Target, a DUF2384 domain-containing protein: MSSAARASSAERPIARPAGEPSVTEMSAAGLRAFFNIARDWDLSADEQIVLLGSPGRSTFFKWKQAPQTARLGRDTLERLSLLLGIYKGLQILLPQAAAADAWIRRPNSAPPFGGRRALDRMLAGNISDLVAVRQYLDAMRGGWA

Starting minibinder: MKKKLGENMTIKEIIEDMAEDIKELLKEVKKDGKFDKESKERILKRLGKNFKDIVEYVKKKEK

Structure prediction before any mutation:
């Protein structure tokens, strides 16, 4: 955890614009993390596009190739936040990587999924669908009362 | 810090919630016996590096 000096000259001496600090940095970090998670979840490009709120294909590939250039709007940042929360819940509930990565594709009889995959609900395209999956996982962490 | 999923959050609130989720996950990953070694290493590599710069940046901005 000794990474306070991560701004080593080898990685990226950055002359950052004073007017774009936290949104631009969070956009880049969120996109990088999302693309790593998408690989773990074995998502197609089309599935990734839907989860990000259906940007145009050229925009999506620009984000993938150069996430440091992105300045995401509220909708996309909110989707990234929900997806990270889903990933968080899965890792906590299913500490073994294979189980955590596979969960969204398994048919699930719980009420939010009705026998379909959580991924099917996530791909419905609304922020409320991501919220429903995130809330289900958060509730499972608390142990059903 | 209370999350209000599905409500209209500002960009600042969204960023703070993302950072909090990452901090919580990284804290859980560090607990002995909860994750196998492979899972711990994967999570630390995938998320810890990607978000360390953001956490440090926010700390510098506050100072």
């Amino acid at each position: 955890m000794s990474s306070a000096a991560r701004a080593s000259s080898a990685e990226r001496p950055i002359a950052r614009p004073a007017g774009e600090p936290s949104v631009t940095e969070m956009s880049a970090a969120g996109l990088r993390a999302f693309f790593n998670i998408a690989r773990d979840w074995d998502l197609s490009a089309d599935e990734q596009i839907v989860l990000l709120g259906s940007p145009g294909r050229s925009t999506f590939f620009k984000w993938k190739q150069a996430p440091q250039t992105a300045r995401l709007g509220r909708d996309t940042l909110e989707r990234l936040s929900l997806l990270l929360g889903i990933y968080k819940g899965l890792q906590i509930l299913l500490p073994q990587a294979a189980a955590a990565d596979a969960w969204i594709r398994r048919p699930n009889s719980a009420p939010p999924f009705g026998g379909r995959r959580a991924l099917d609900r996530m791909l419905a395209g609304n922020i409320s669908d991501l919220v429903a999956v995130r809330q289900y996982l958060d509730a499972m962490r608390g142990g059903w009362a | 810090m209370k999350k209000k999923l599905g409500e209209n959050m500002t960009i600042k609130e969204i960023i703070e919630d993302m950072a909090e989720d990452i901090k919580e996950l990284l804290k859980e990953v560090k607990k002995d016996g909860k994750f196998d070694k492979e899972s711990k290493e994967r999570i630390l590599k995938r998320l810890g590096k990607n978000f360390k710069d953001i956490v440090e940046y926010v700390k510098k901005k506050e100072k």

The site was mostly helical, with a nonpolar stretch around target Met26, Leu77 and Leu84, a basic cluster of Lys88, Arg134 and Arg141, and an acidic pair, Asp40 and Asp101. The 63-residue binder laid two helices across it. All structures and binding effects here are computed estimates, and only experiments could confirm them.

Each trial began from the parent sequence, the best design up to that point, and swaps were carried forward only where stated.

## Trial 1: I14A, L25K

Together, I14A and L25K were predicted to be severely damaging. In helix 1, binder Ile14 had rested on target Leu77 and Glu78, and binder Leu25 on target Tyr87, Lys88 and Gln91. The variant could not be placed reliably. Shrinking one hydrophobic contact and putting a positive charge beside target Lys88 were both plausible causes.

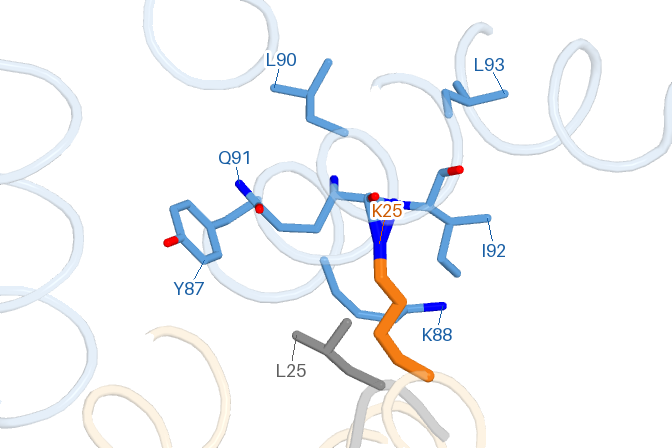
L25K near target Tyr87, Lys88 and Gln91, with the old side chain gray, the new one orange and target residues blue. Dashes in these pictures mark polar contacts in a single prediction; the discussion ignores those that don't recur across predictions.

## Trial 2: F35Y, E56V

F35Y with E56V was predicted to be neutral. In the loop between the helices, binder Tyr35 kept the phenylalanine's contacts with target Gln91 and Pro95 and added a hydrogen bond to the Gln91 backbone, without evident gain. Binder position 56, in helix 2, made no lasting contact either way.

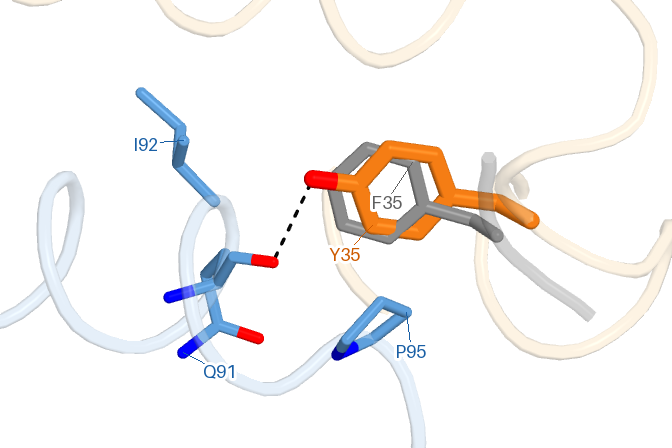
F35Y beside target Gln91, Ile92 and Pro95.

## Trial 3: I14K, R42K

The variant with I14K and R42K was predicted to bind far worse. No dependable pose emerged. Binder Lys14 would have brought charge against target Leu77, while in helix 2 a lysine may have poorly reproduced binder Arg42's salt bridges to target Asp40 and Asp101.

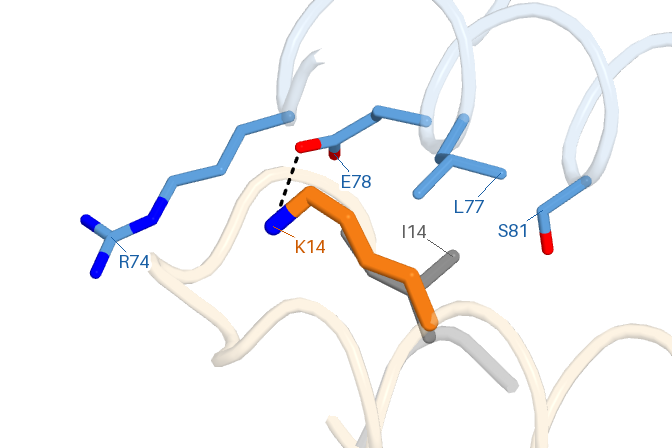
I14K with target Arg74, Leu77 and Glu78.

## Trial 4: E24I, F35D

E24I and F35D were predicted to destabilize the complex greatly. In helix 1, binder Ile24 still touched target Lys88 but lost the glutamate's salt bridges to it and to Arg141. The pose shifted, and binder Asp35 met target Gln96 and the Ala97 backbone, probably a poor substitute for an aromatic ring on Pro95.

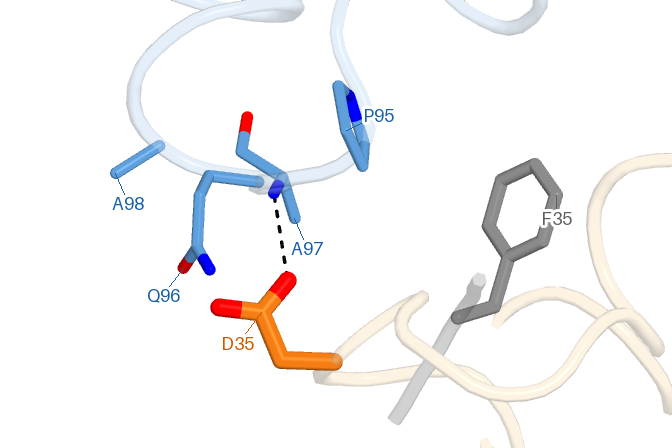
F35D near target Pro95, Gln96 and Ala97, with the old binder overlaid on the new pose.

## Trial 5: A19I, Y57I

A19I and Y57I were predicted to be beneficial, and both entered the parent sequence. Binder Ala19 in helix 1 had made no steady contact, whereas isoleucine reached target Pro21 and Met26. Late in helix 2, binder Ile57 gave up the tyrosine's contact with target Pro21 and only grazed Gly19. The added nonpolar packing at 19 was the likelier benefit, though neither swap was tested alone.

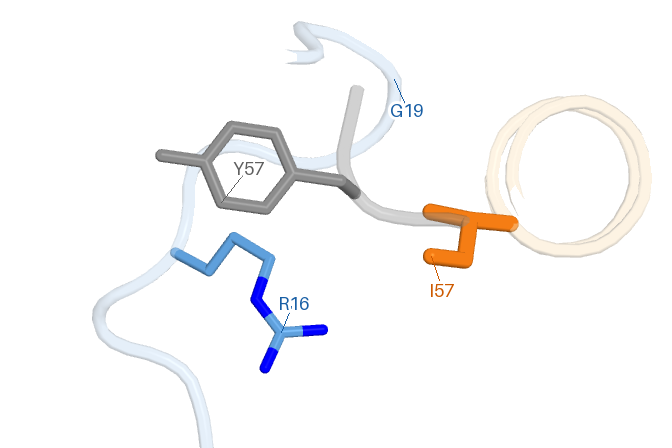
Y57I near target Arg16 and Gly19, with the old binder overlaid on the new pose.

## Trial 6: D21F, E28K

D21F with E28K was inferior by the score. Both lay in helix 1. Binder Phe21 still leaned on target Lys88 but lost the aspartate's bridges to Lys88 and Arg134. Binder Lys28 left target Ile92 and sat near Arg141, where repulsion may have contributed to the shifted pose.

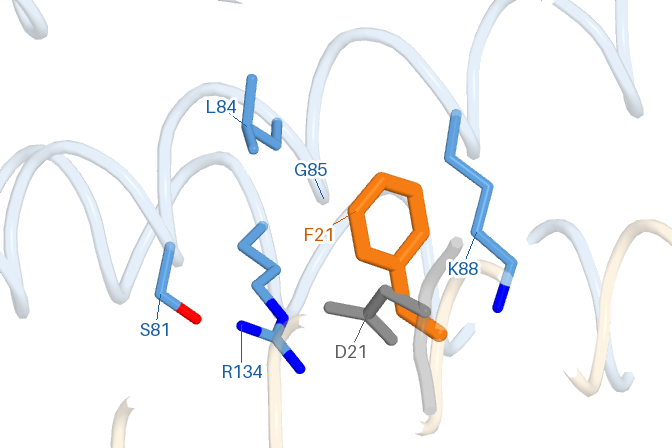
D21F among target Leu84, Lys88 and Arg134.

## Trial 7: E24Q, F51V

E24Q and F51V were predicted to be strongly deleterious. Binder Phe51 in helix 2 had covered target Met26, Ala29, Gly30, Ala33 and Leu84, and the shorter valine held none of them. That loss probably outweighed the change at binder position 24, where two salt bridges became a hydrogen bond to target Lys88.

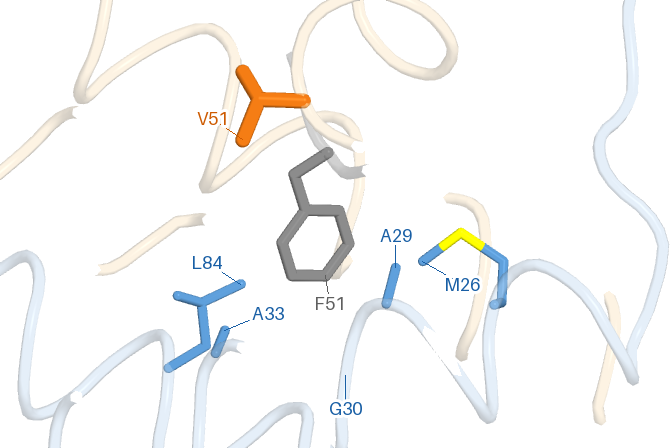
F51V with target Met26, Ala29, Ala33 and Leu84.

## Trial 8: M9I, I14Y, D17A, E24A

The set M9I, I14Y, D17A and E24A was predicted to be tolerated, with no clear gain. In a shifted pose, binder Tyr14 stayed against target Arg74, Leu77 and Glu78 and hydrogen-bonded to Glu78. Binder loop position 9 lost its backbone bond to target Arg74, position 24 lost its bridges, and position 17 still only brushed target Ser81. Those losses were apparently minor or offset.

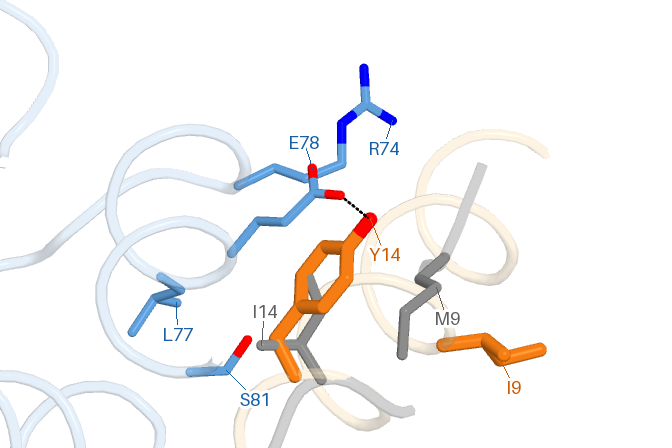
I14Y and M9I near target Arg74, Leu77 and Glu78.

## Trial 9: L5A, I14L, M18Q, R46G

Predicted binding was far worse with L5A, I14L, M18Q and R46G. The binder found no trustworthy placement, leaving only the old contacts as clues. Its loop residue Leu5 had touched target Val131, its helix 1 Met18 had lain on target Met26 and Ser81, and its Arg46 had bridged to target Asp40. Glutamine made a greasy contact polar, and glycine may also have loosened helix 2.

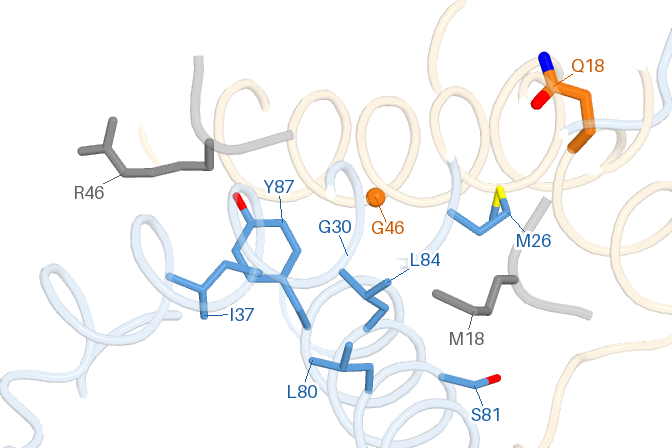
M18Q and R46G near target Met26, Ser81 and Tyr87, with the variant overlaid on the earlier pose.

## Trial 10: E7K, E24A, E28Q, L47R

E7K, E24A, E28Q and L47R gave a design far inferior by the score. The pose moved, and binder Gln28 stayed on target Ile92, but binder Lys7, Ala24 and Arg47 had no stable partners. Every swap made the binder more positive, which may have suited the target's basic cluster poorly.

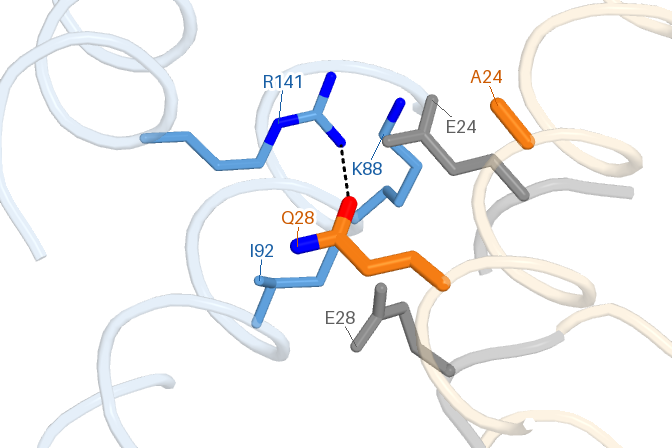
E28Q and E24A beside target Lys88, Ile92 and Arg141.

## Trial 11: E28L, I43Y

E28L and I43Y were predicted to destabilize the complex. Binder Leu28 remained on target Ile92, and binder Tyr43 in helix 2 hydrogen-bonded to the target backbone at Gln91, Leu94 and Pro95. The pose shifted, however, and neighboring contacts were lost, including binder Phe35 on target Gln91, perhaps to accommodate the larger ring.

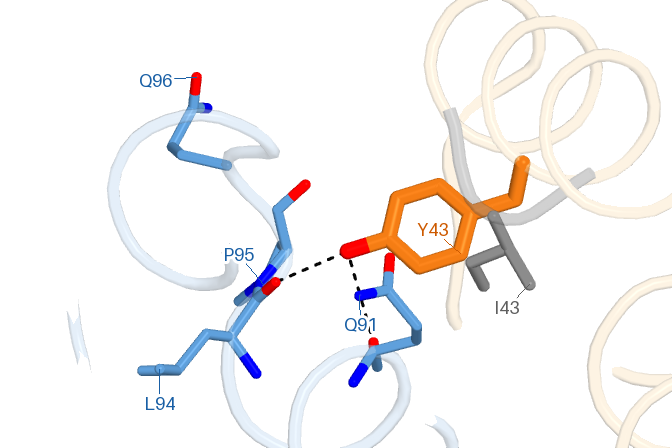
I43Y near target Gln91, Leu94 and Pro95, with the old binder overlaid on the new pose.

## Trial 12: G6H, D17N, R42N, N50D

G6H, D17N, R42N and N50D were predicted to be neutral overall. Binder positions 6 and 17 remained marginal contacts. Binder Asn42 lost the bridges to target Asp40 and Asp101, but new ones may have compensated, including binder Asp50 in helix 2 to target Arg32, and binder Arg46 to target Asp101.

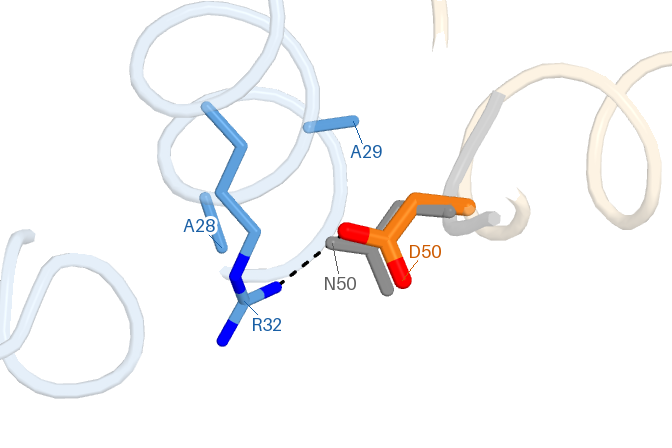
N50D beside target Ala29 and Arg32.

## Trial 13: I14E, D21W, E24D, R42Y

Combining I14E, D21W, E24D and R42Y was predicted to be highly damaging. The binder docked differently. Its Glu14 left the target's Leu77 patch for Lys88 and Arg134, as though drawn by their charge, and its Trp21 reached target Gln91 and Ile92. Binder positions 24 and 42 lost their salt bridges.

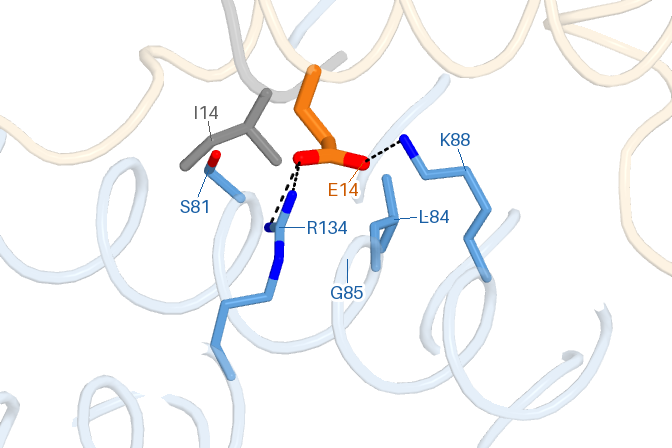
I14E near target Ser81, Lys88 and Arg134, with the old binder overlaid on the new pose.

## Trial 14: D21I, S39E

D21I and S39E were predicted to stabilize the complex, and both were kept. In a shifted pose, binder Ile21 traded salt bridges for packing against target Leu84, Gly85, Lys88 and Arg134, while binder Glu39 in helix 2 settled onto target Pro95. Lysine and arginine have long aliphatic stems, so a compact hydrophobic residue can suit them, although the credit could not be divided between the swaps.

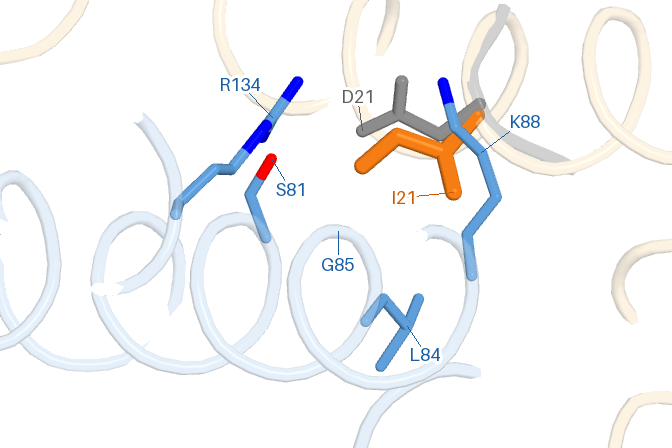
D21I among target Leu84, Gly85, Lys88 and Arg134.

## Trial 15: E24D, E39Q, K49R, F51R

With E24D, E39Q, K49R and F51R, the design was predicted to bind worse. Binder Phe51 had by then been sitting on target Ala33, Ile37, Leu84 and Tyr87, and arginine abandoned this nonpolar patch, the likeliest cost. Binder position 49 also lost a backbone bond to target Asn36. Binder Asp24 bridged to target Lys88 and Arg141, and binder Gln39 bonded to target Gln91, evidently without making up the difference.

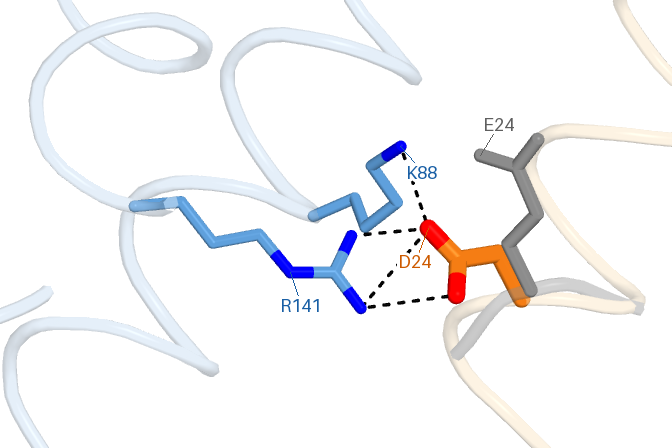
E24D with target Lys88 and Arg141.

## Trial 16: N8H, D17E, E24D, L47V

N8H, D17E, E24D and L47V were together superior by the score and joined the parent sequence. Binder His8, in the leading loop, lay against target Arg74, which asparagine had only skimmed. Binder Glu17 kept a bridge to target Arg134 but dropped a hydrogen bond to Ser81, binder Asp24 stayed paired with target Lys88, and binder position 47 remained unengaged. These modest changes did not clearly explain the gain.

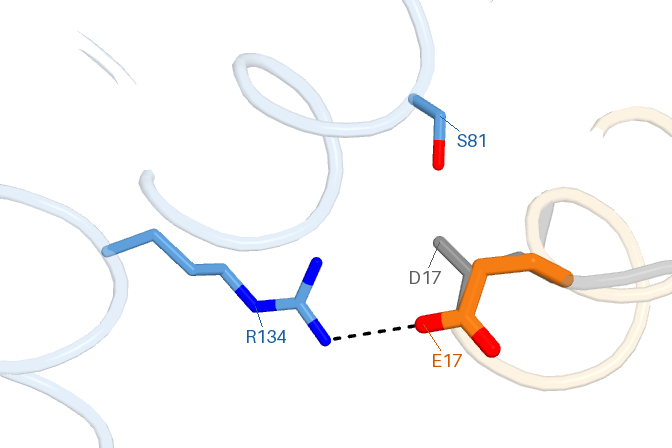
D17E beside target Ser81 and Arg134.

## Trial 17: M18F, I21D, D24E, F51L

M18F, I21D, D24E and F51L were predicted to be very deleterious. Binder Phe18 retained the methionine's partners, and binder Asp21 and Glu24 restored bridges to the target's basic cluster. Yet the pose shifted, binder position 21 left target Leu84 and Gly85, and binder Leu51 made no persistent contact. Extra charge pairs apparently could not replace that packing.

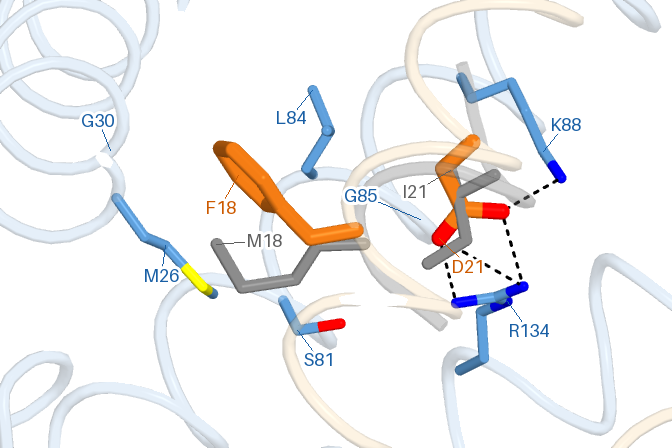
M18F and I21D near target Met26, Leu84, Lys88 and Arg134.

## Trial 18: E28K, F35Y

E28K with F35Y was predicted to bind worse. Binder Lys28 still touched target Ile92 but lost the bridge to Arg141, and binder Tyr35 exchanged target Ile92 for Gln91. Since F35Y had appeared tolerated on an earlier parent, the charge reversal was the stronger suspect.

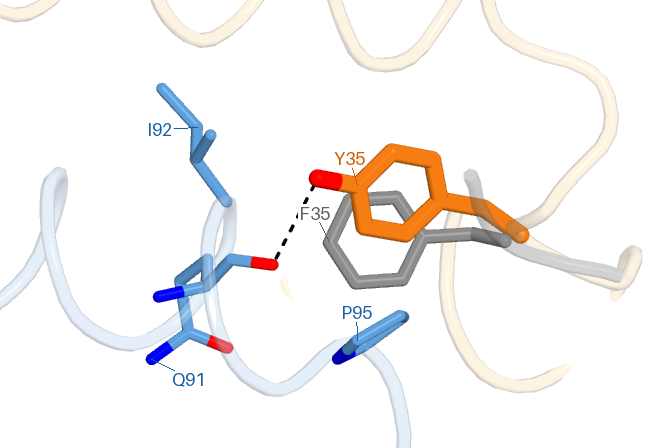
F35Y near target Gln91, Ile92 and Pro95, with the old binder overlaid on the new pose.

## The final design

The best design came from trial 16: MKKKLGEHMTIKEIIEEMIEIIKDLLKEVKKDGKFDKEEKERILKRVGKNFKDIVEIVKKKEK

It carried N8H, D17E, A19I, D21I, E24D, S39E, L47V and Y57I. Its interface was confidently modelled, and it was far superior to the start by the score.

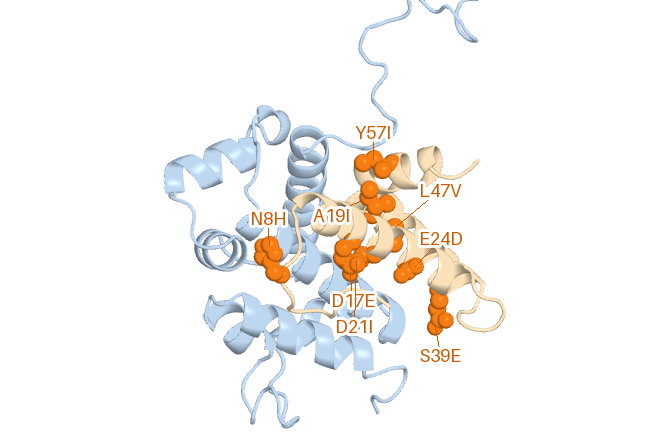
The final complex, with the target pale blue, the binder pale orange and side chains that differ from the start as orange spheres.

The predictions favored a hydrophobic face on binder helix 1, made of Ile11, Ile14, Ile15, Met18, Ile19, Ile21 and Leu25, running from target Leu77 past Met26 and Leu84 to Ile92. They also favored phenylalanine at binder position 51 and an aromatic ring at 35, against target Pro95. Around this core, acids at binder positions 17, 24 and 28 met target Arg134, Lys88 and Arg141, while binder Arg46 met target Asp40 and Asp101.

Because swaps always came in groups, single-residue lessons remained inferences. The predictions disfavored small or charged residues at binder position 14, lysine at 25 or 28, large aromatics at 21, and valine, leucine or arginine at 51. Above all, they favored keeping nonpolar packing over trading it for extra polar bonds.